Engineer: The target is a cytochrome b5 heme-binding domain-containing protein from Daphnia.

Target sequence: MNTSITDIDLSSLKKALTTATLSQQMVSLASNTFRLAASAITRLQQQQQREAELASLAHLPEYSLEQVSWHDQEDDCWIVLNDKVYNVTKLIHNHPGGSEVMMEQAGRDATLAFRSVGHSIDTIEQVDEFLVGILPAKERIYLRPAK

Starting binder sequence: DEPSVREAFRAFGRIHLRLYRIYRRVDPDDEEGAEFTRELFLSAQEAMEEYFGRKLYRRMRRELRDEFKALLA

Predicted complex (target, then binder):
Amino acid sequence: MNTSITDIDLSSLKKALTTATLSQQMVSLASNTFRLAASAITRLQQQQQREAELASLAHLPEYSLEQVSWHDQEDDCWIVLNDKVYNVTKLIHNHPGGSEVMMEQAGRDATLAFRSVGHSIDTIEQVDEFLVGILPAKERIYLRPAK
Amino acid sequence: DEPSVREAFRAFGRIHLRLYRIYRRVDPDDEEGAEFTRELFLSAQEAMEEYFGRKLYRRMRRELRDEFKALLA
């Protein structure tokens, strides 16, 4: 294909613009372009959101997965959700109806277990008051800088 | 008997700590290797609980905690 864009015949372009098929192709192209732009904006917003969240957590202590693993008792229960460390001991004692999933995940990363049981974002927000720390940067998989 | 159970727990516990040391040493740029070794460390804890049963597992974790923390240091 050696024809440059500047060599496009205006007569052929005018003919294409008057067909109903071109109108359908232009609507499809605009729709696909809008979808791609919306996806790119969403990814940028998500990256900015992760960077802001990491900054807001900078004051918290870091606890490794190994350190968290020792908090696996009913009277000393920690879990990890989205790279954040929560001491949910009091939540288990005060709300026994949901405690089985937390005890099954005691001392471990519970992110996937919470999502597979269908816990909402609202449920995750309820555990925010029990936030005690964050995983070290090397051990994070959700709050990582984008490459 | 209890001494036998403690020694079995110690053997599994050393493997669990070794899996963490492997995970910690994985090249940060090897994201697949880091995720795999991370899952091995987490799965080993679950496997120990399944093998010993929840009550015995948690008792041994509490009783042997200081011993294992000293090994990691």
């Amino acid at each position: 294909m050696n024809t440059s864009i500047t060599d496009i015949d205006l007569s052929s372009l005018k003919k294409a613009l008057t067909t109903a098929t071109l109108s359908q192709q232009m609507v499809s192209l605009a729709s696909n372009t809008f979808r791609l732009a919306a996806s790119a904006i969403t990814r940028l917003q998500q990256q900015q959101q992760r960077e802001a969240e990491l900054a807001s957590l900078a004051h918290l202590p870091e606890y490794s997965l190994e350190q968290v693993s020792w908090h696996d008792q009913e009277d000393d229960c920690w879990i990890v959700l989205n790279d954040k460390v929560y001491n949910v001991t009091k939540l288990i004692h005060n709300h026994p109806g949901g405690s089985e999933v937390m005890m099954e995940q005691a001392g471990r990363d519970a992110t996937l277990a919470f999502r597979s049981v269908g816990h909402s974002i609202d449920t995750i927000e309820q555990v925010d008051e029990f936030l005690v720390g964050i995983l070290p940067a090397k051990e994070r998989i959700y709050l990582r800088p984008a490459k | 008997d209890e001494p036998s159970v403690r020694e079995a727990f110690r053997a599994f516990g050393r493997i669990h700590l070794r899996l963490y040391r492997i995970y910690r040493r994985v090249d940060p740029d090897d994201e697949e290797g880091a995720e795999f070794t991370r899952e091995l460390f987490l799965s080993a804890q679950e496997a120990m609980e399944e093998y010993f049963g929840r009550k015995l597992y948690r008792r041994m974790r509490r009783e042997l905690r200081d011993e294992f923390k000293a090994l990691l240091a």

Analyst: All structures and binding changes here are computed predictions, not measurements.

Engineer: Does the binder's F41L/E46M/Y57E/R65I variant retain, exceed or fall short of the starting binding?

Analyst: It is predicted to fall far short, with no reliable bound structure. In the starting design, Phe41 rests against target Leu65 and Glu66, Glu46 against target Arg108, and Arg65 against target Trp70, while Tyr57 grazes target Asp72. Shrinking Phe41 and removing the charge beside Arg108 may both hurt. The start remains the baseline.

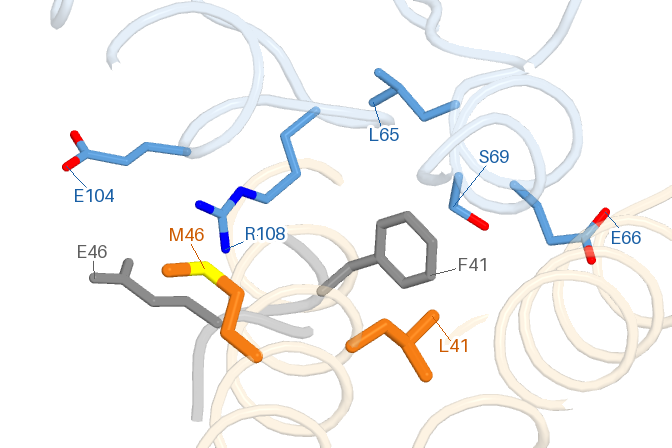
F41L and E46M near target Leu65, Glu66 and Arg108, with old side chains gray, new ones orange and target residues blue. In every panel, a dashed line is a polar contact in that particular model; a bond that most other predictions lack is treated as absent in the text.

Engineer: Does A8E/Y23L/F36A/L42S affect binding?

Analyst: It seems to: predicted binding weakens sharply, and the binder's placement becomes uncertain. Tyr23 lay against target Leu65 and Glu139, and Leu42 against target Arg108. Binder Phe36 had no consistent target contact, but losing its ring could destabilize the fold.

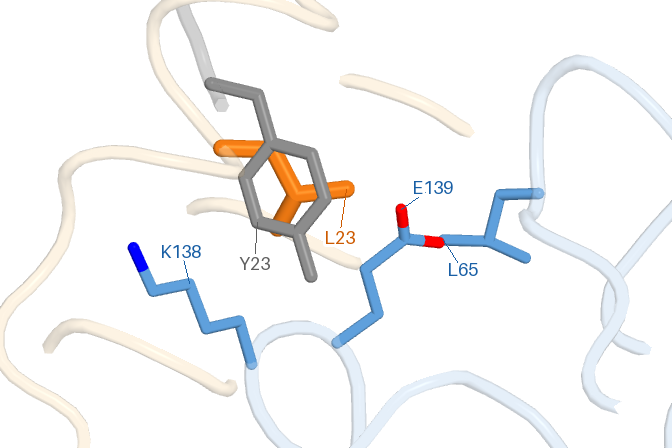
Y23L near target Leu65, Lys138 and Glu139.

Engineer: Could E46D/R54V give a tighter hold?

Analyst: Yes, a tighter predicted hold, making this the baseline. Glu46 only leaned on target Arg108, whereas the shorter Asp46 forms a salt bridge with it. Val54 gives up Arg54's faint contact with target Glu104. The binder also shifts, pairing its Asp29 with target Lys147 and its Glu31 with target Arg50, so the gain may have several sources.

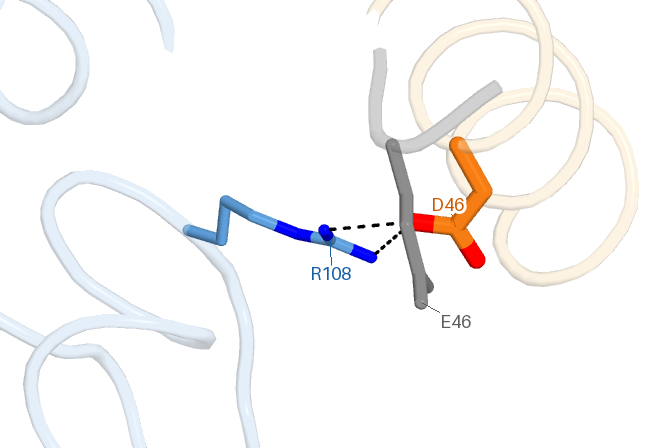
E46D beside target Arg108.

Engineer: Does E31L/F68L favour or disfavour binding?

Analyst: It strongly disfavours predicted binding, leaving no dependable complex. Leucine cannot keep Glu31's salt bridge to target Arg50, which may matter in this orientation. Binder Phe68 had no lasting target contact, so contacts don't explain any share it has.

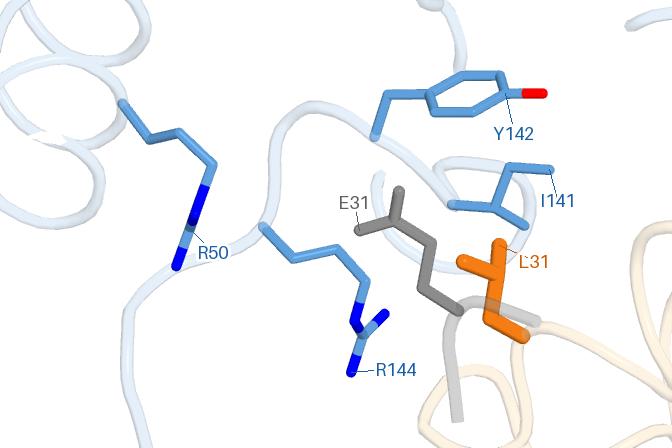
E31L near target Arg50, Ile141 and Tyr142.

Engineer: How does D30T/L42P/R62M compare with the baseline?

Analyst: It falls far short in the model and finds no settled position. Arg62 bridged to target Asp72 and hydrogen-bonded to target Trp70's backbone, which methionine's side chain cannot do. Proline replaces Leu42, a neighbour of target Arg108, and probably distorts the binder's second helix.

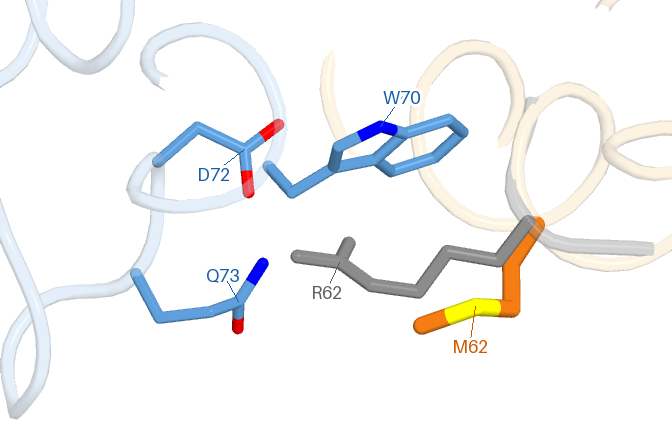
R62M near target Trp70, Asp72 and Gln73.

Engineer: Does Y20F/E35I change binding?

Analyst: It appears to: computed binding drops steeply, without a trustworthy structure. Phe20 lacks the hydroxyl for Tyr20's hydrogen bond to target Glu139. Ile35 cannot reproduce Glu35's salt bridge to target Arg115 or hydrogen bond to target Tyr142. Either loss could matter.

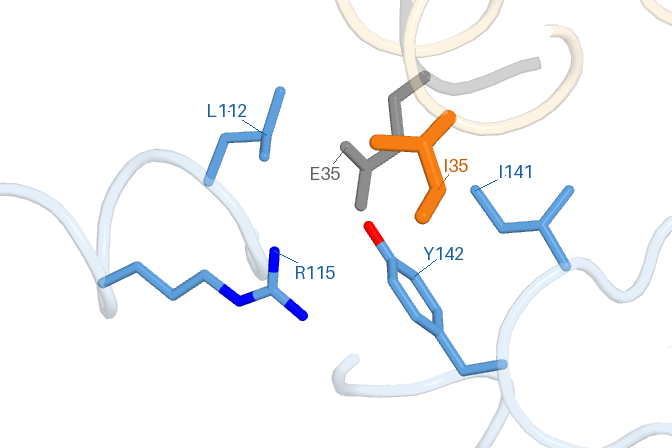
E35I near target Arg115, Ile141 and Tyr142.

Engineer: Could Y23L/R24E/A34V/L72A tighten the grip?

Analyst: Yes, the modelled grip is tighter, and this becomes the baseline. Leu23 meets target Glu139, where Tyr23 met target Leu65. Glu24 gains a backbone hydrogen bond to target Lys138. Val34 only skims target Ile141, which Ala34 pressed against, and Ala72 brushes target Glu66. The binder shifts again, restoring its Tyr20's packing on target Glu66 and Glu139 but losing the bridges to target Arg50 and Lys147. Y23L's earlier setback evidently depended on context.

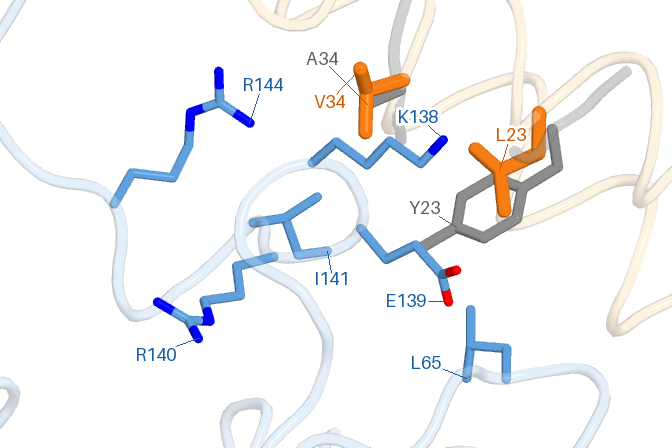
Y23L and A34V near target Leu65, Glu139 and Ile141.

Engineer: Does R38M/R61L/K69V help or hinder?

Analyst: It is predicted to hinder greatly, with no credible docking. Arg38 bridged to target Asp83 and Asp109, Arg61 bridged to target Asp72, and Lys69 lay against target Trp70. Neutral replacements probably leave this acidic surface short of partners.

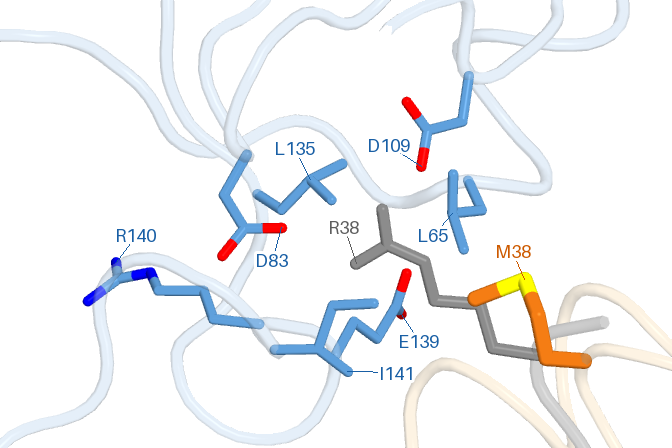
R38M near target Asp83, Asp109 and Glu139.

Engineer: Does P28V/R58N/A72G match the baseline?

Analyst: It falls far below it in predicted binding, and its placement is unresolved. Pro28 sat against target Lys138, and Arg58 formed a salt bridge with target Glu74. Asparagine lacks that charge and reach, while valine and glycine may loosen the binder's loop and last helix.

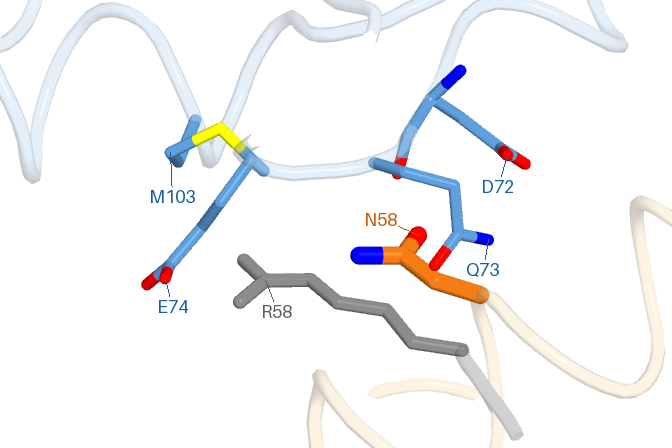
R58N near target Gln73, Glu74 and Met103.

Engineer: Does V34I/R38Q/F68L make a difference?

Analyst: It seems to: modelled binding is much weaker, with no convincing complex. Gln38 can hydrogen-bond but lacks Arg38's charge for target Asp83 and Asp109. Leu68 removes a ring lying against target Trp70, and Ile34 adds bulk near target Ile141. Their effects can't be separated.

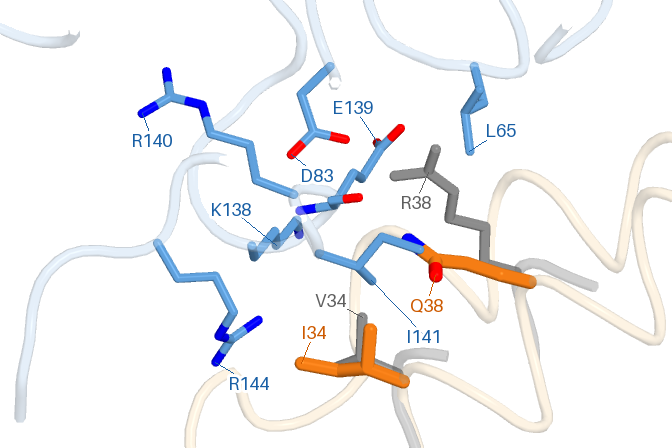
R38Q and V34I near target Asp83, Glu139 and Ile141.

Engineer: Could Y20F/L23A/P28F/F41Y hold the target more firmly?

Analyst: No, the expected hold is far looser and the orientation uncertain. Binder Tyr20 and Leu23 both engaged target Glu139, and these mutations remove the former's hydroxyl and most of the latter's side chain. Phe28 might crowd target Lys138, and Tyr41 target Leu65 or Ser69.

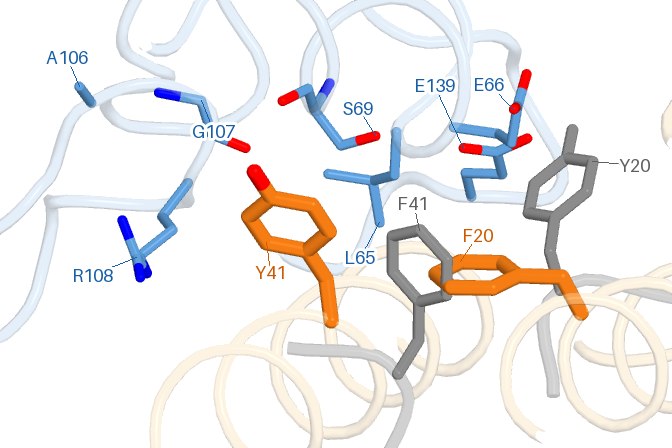
Y20F and F41Y near target Leu65, Glu66, Ser69 and Glu139.

Engineer: Is E24K/R38Y/R58E favourable or unfavourable?

Analyst: Strongly unfavourable in the prediction, with no well-defined complex. Tyr38 forfeits the bridges to target Asp83 and Asp109. Glu58 puts negative charge where Arg58 paired with target Glu74, and Lys24 puts positive charge near target Lys138, so repulsion plausibly contributes.

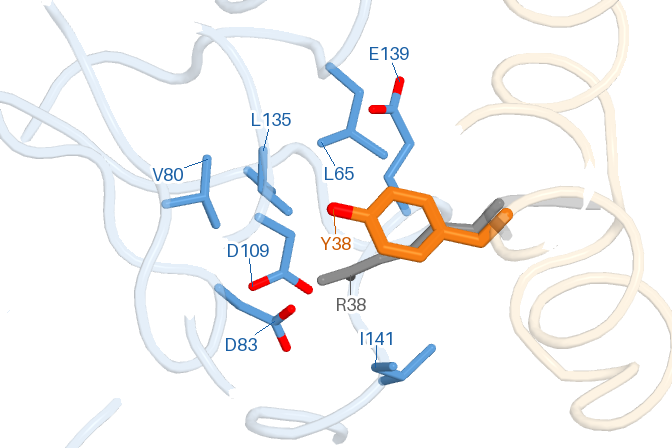
R38Y near target Leu65, Asp83 and Asp109.

Engineer: Does A8E/E31L/E35I retain, exceed or fall short of baseline binding?

Analyst: It is predicted to exceed it and becomes the baseline. Leu31 gives up Glu31's salt bridge to target Arg144 but still lies against it, and adds contact with target Ile141. Ile35 meets that isoleucine as Glu35 did, now with matching nonpolar chemistry. Binder Glu8 stays clear of the interface.

All three appeared in losing steps. Back then, binder Glu31 and Glu35 bridged to target Arg50 and Arg115. With those bridges already gone, hydrophobic replacements may cost less, though the accompanying mutations also differed.

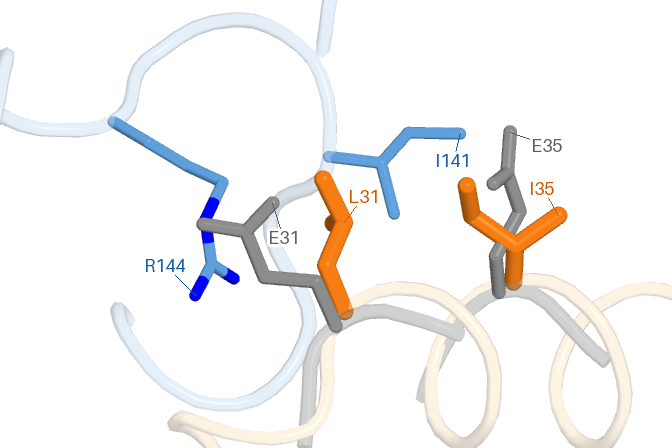
E31L and E35I beside target Ile141 and Arg144.

Engineer: Does Y57K/R61K alter binding?

Analyst: It appears to: predicted binding weakens greatly, with no reliable placement. Arg61 hydrogen-bonded to target Ser69's side chain and backbone while bridging to target Asp72. Lysine keeps the charge but may not span that network. Tyr57 only grazed the target, though replacing it could also contribute.

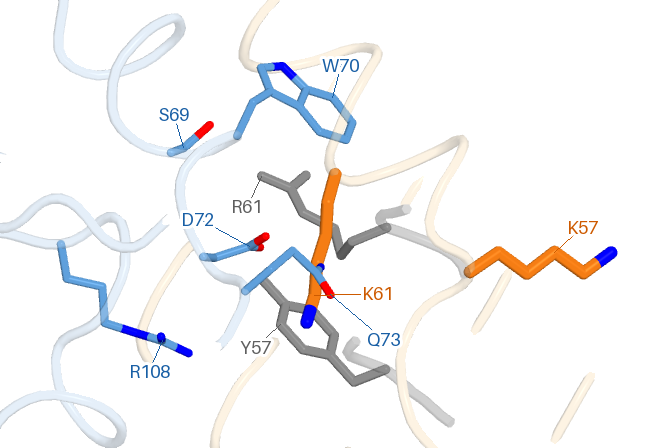
R61K and Y57K near target Ser69, Trp70 and Asp72.

Engineer: Could R58H/R61S/A72H strengthen the hold?

Analyst: No, the computed hold is much looser, and no clear complex emerges. Shorter, largely uncharged His58 and Ser61 are unlikely to keep the arginines' bridges to target Glu74 and Asp72. His72 adds bulk near target Glu66.

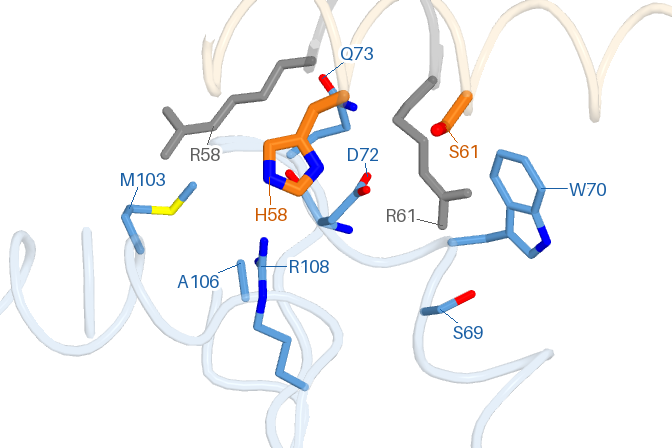
R61S and R58H near target Ser69, Asp72 and Gln73.

Engineer: Does L17E/L23N/R38V favour or disfavour binding?

Analyst: It heavily disfavours predicted binding, and the binder shifts. Asn23 hydrogen-bonds to target Glu139, which Leu23 simply touched. But Val38, though still against target Leu65 and Ile141, loses the bridges to target Asp83 and Asp109. Glu17 also brings like charge close to target Glu66, which Leu17 only brushed. Both electrostatic costs probably count.

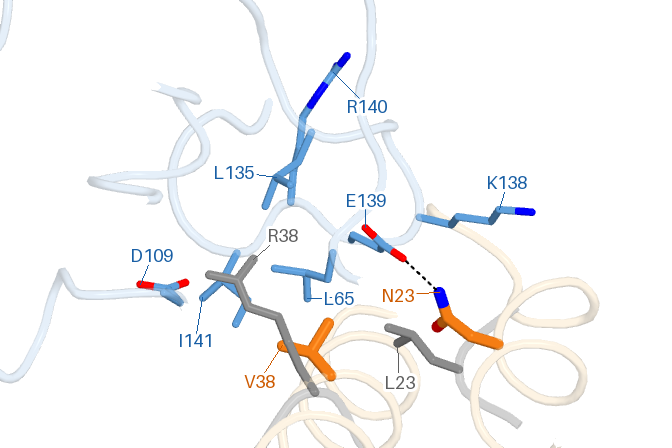
R38V and L23N near target Leu65, Asp109 and Glu139.

Engineer: Which design is best overall?

Analyst: The one carrying A8E/Y23L/R24E/E31L/A34V/E35I/E46D/R54V/L72A. It is predicted to bind far better than the start, with a confidently modelled interface.

Final binder sequence: DEPSVREEFRAFGRIHLRLYRILERVDPDDLEGVIFTRELFLSAQDAMEEYFGVKLYRRMRRELRDEFKALAA

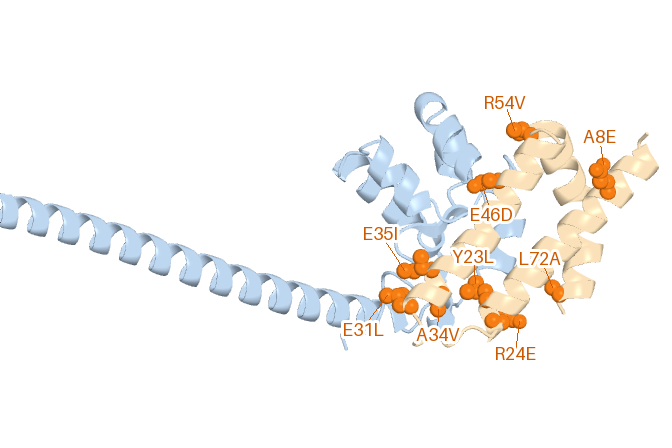
The final complex, with the target pale blue, the binder pale orange and side chains that differ from the start as orange spheres.

Engineer: What does this target want from a binder?

Analyst: The predictions favour arginines facing its acidic residues: binder Arg38 for target Asp83 and Asp109, Arg58 for Glu74, Arg61 for Asp72 and Ser69, and Arg62 for Asp75. Target Arg108 suits acids, supplied by binder Asp46 and Glu49.

In the final orientation, target Ile141 suits nonpolar binder Leu31 and Ile35. Binder Tyr20 offers a hydroxyl to target Glu139, with Leu23 alongside, while binder Phe41 covers target Leu65 and binder Phe68 meets target Trp70.

The predictions argue against replacing those arginines, even with lysine at 61, placing acids near target Glu66 or Glu74, or putting proline mid-helix. Every step combines mutations, so these preferences are inferences, and a mutation's worth can change when the binder shifts.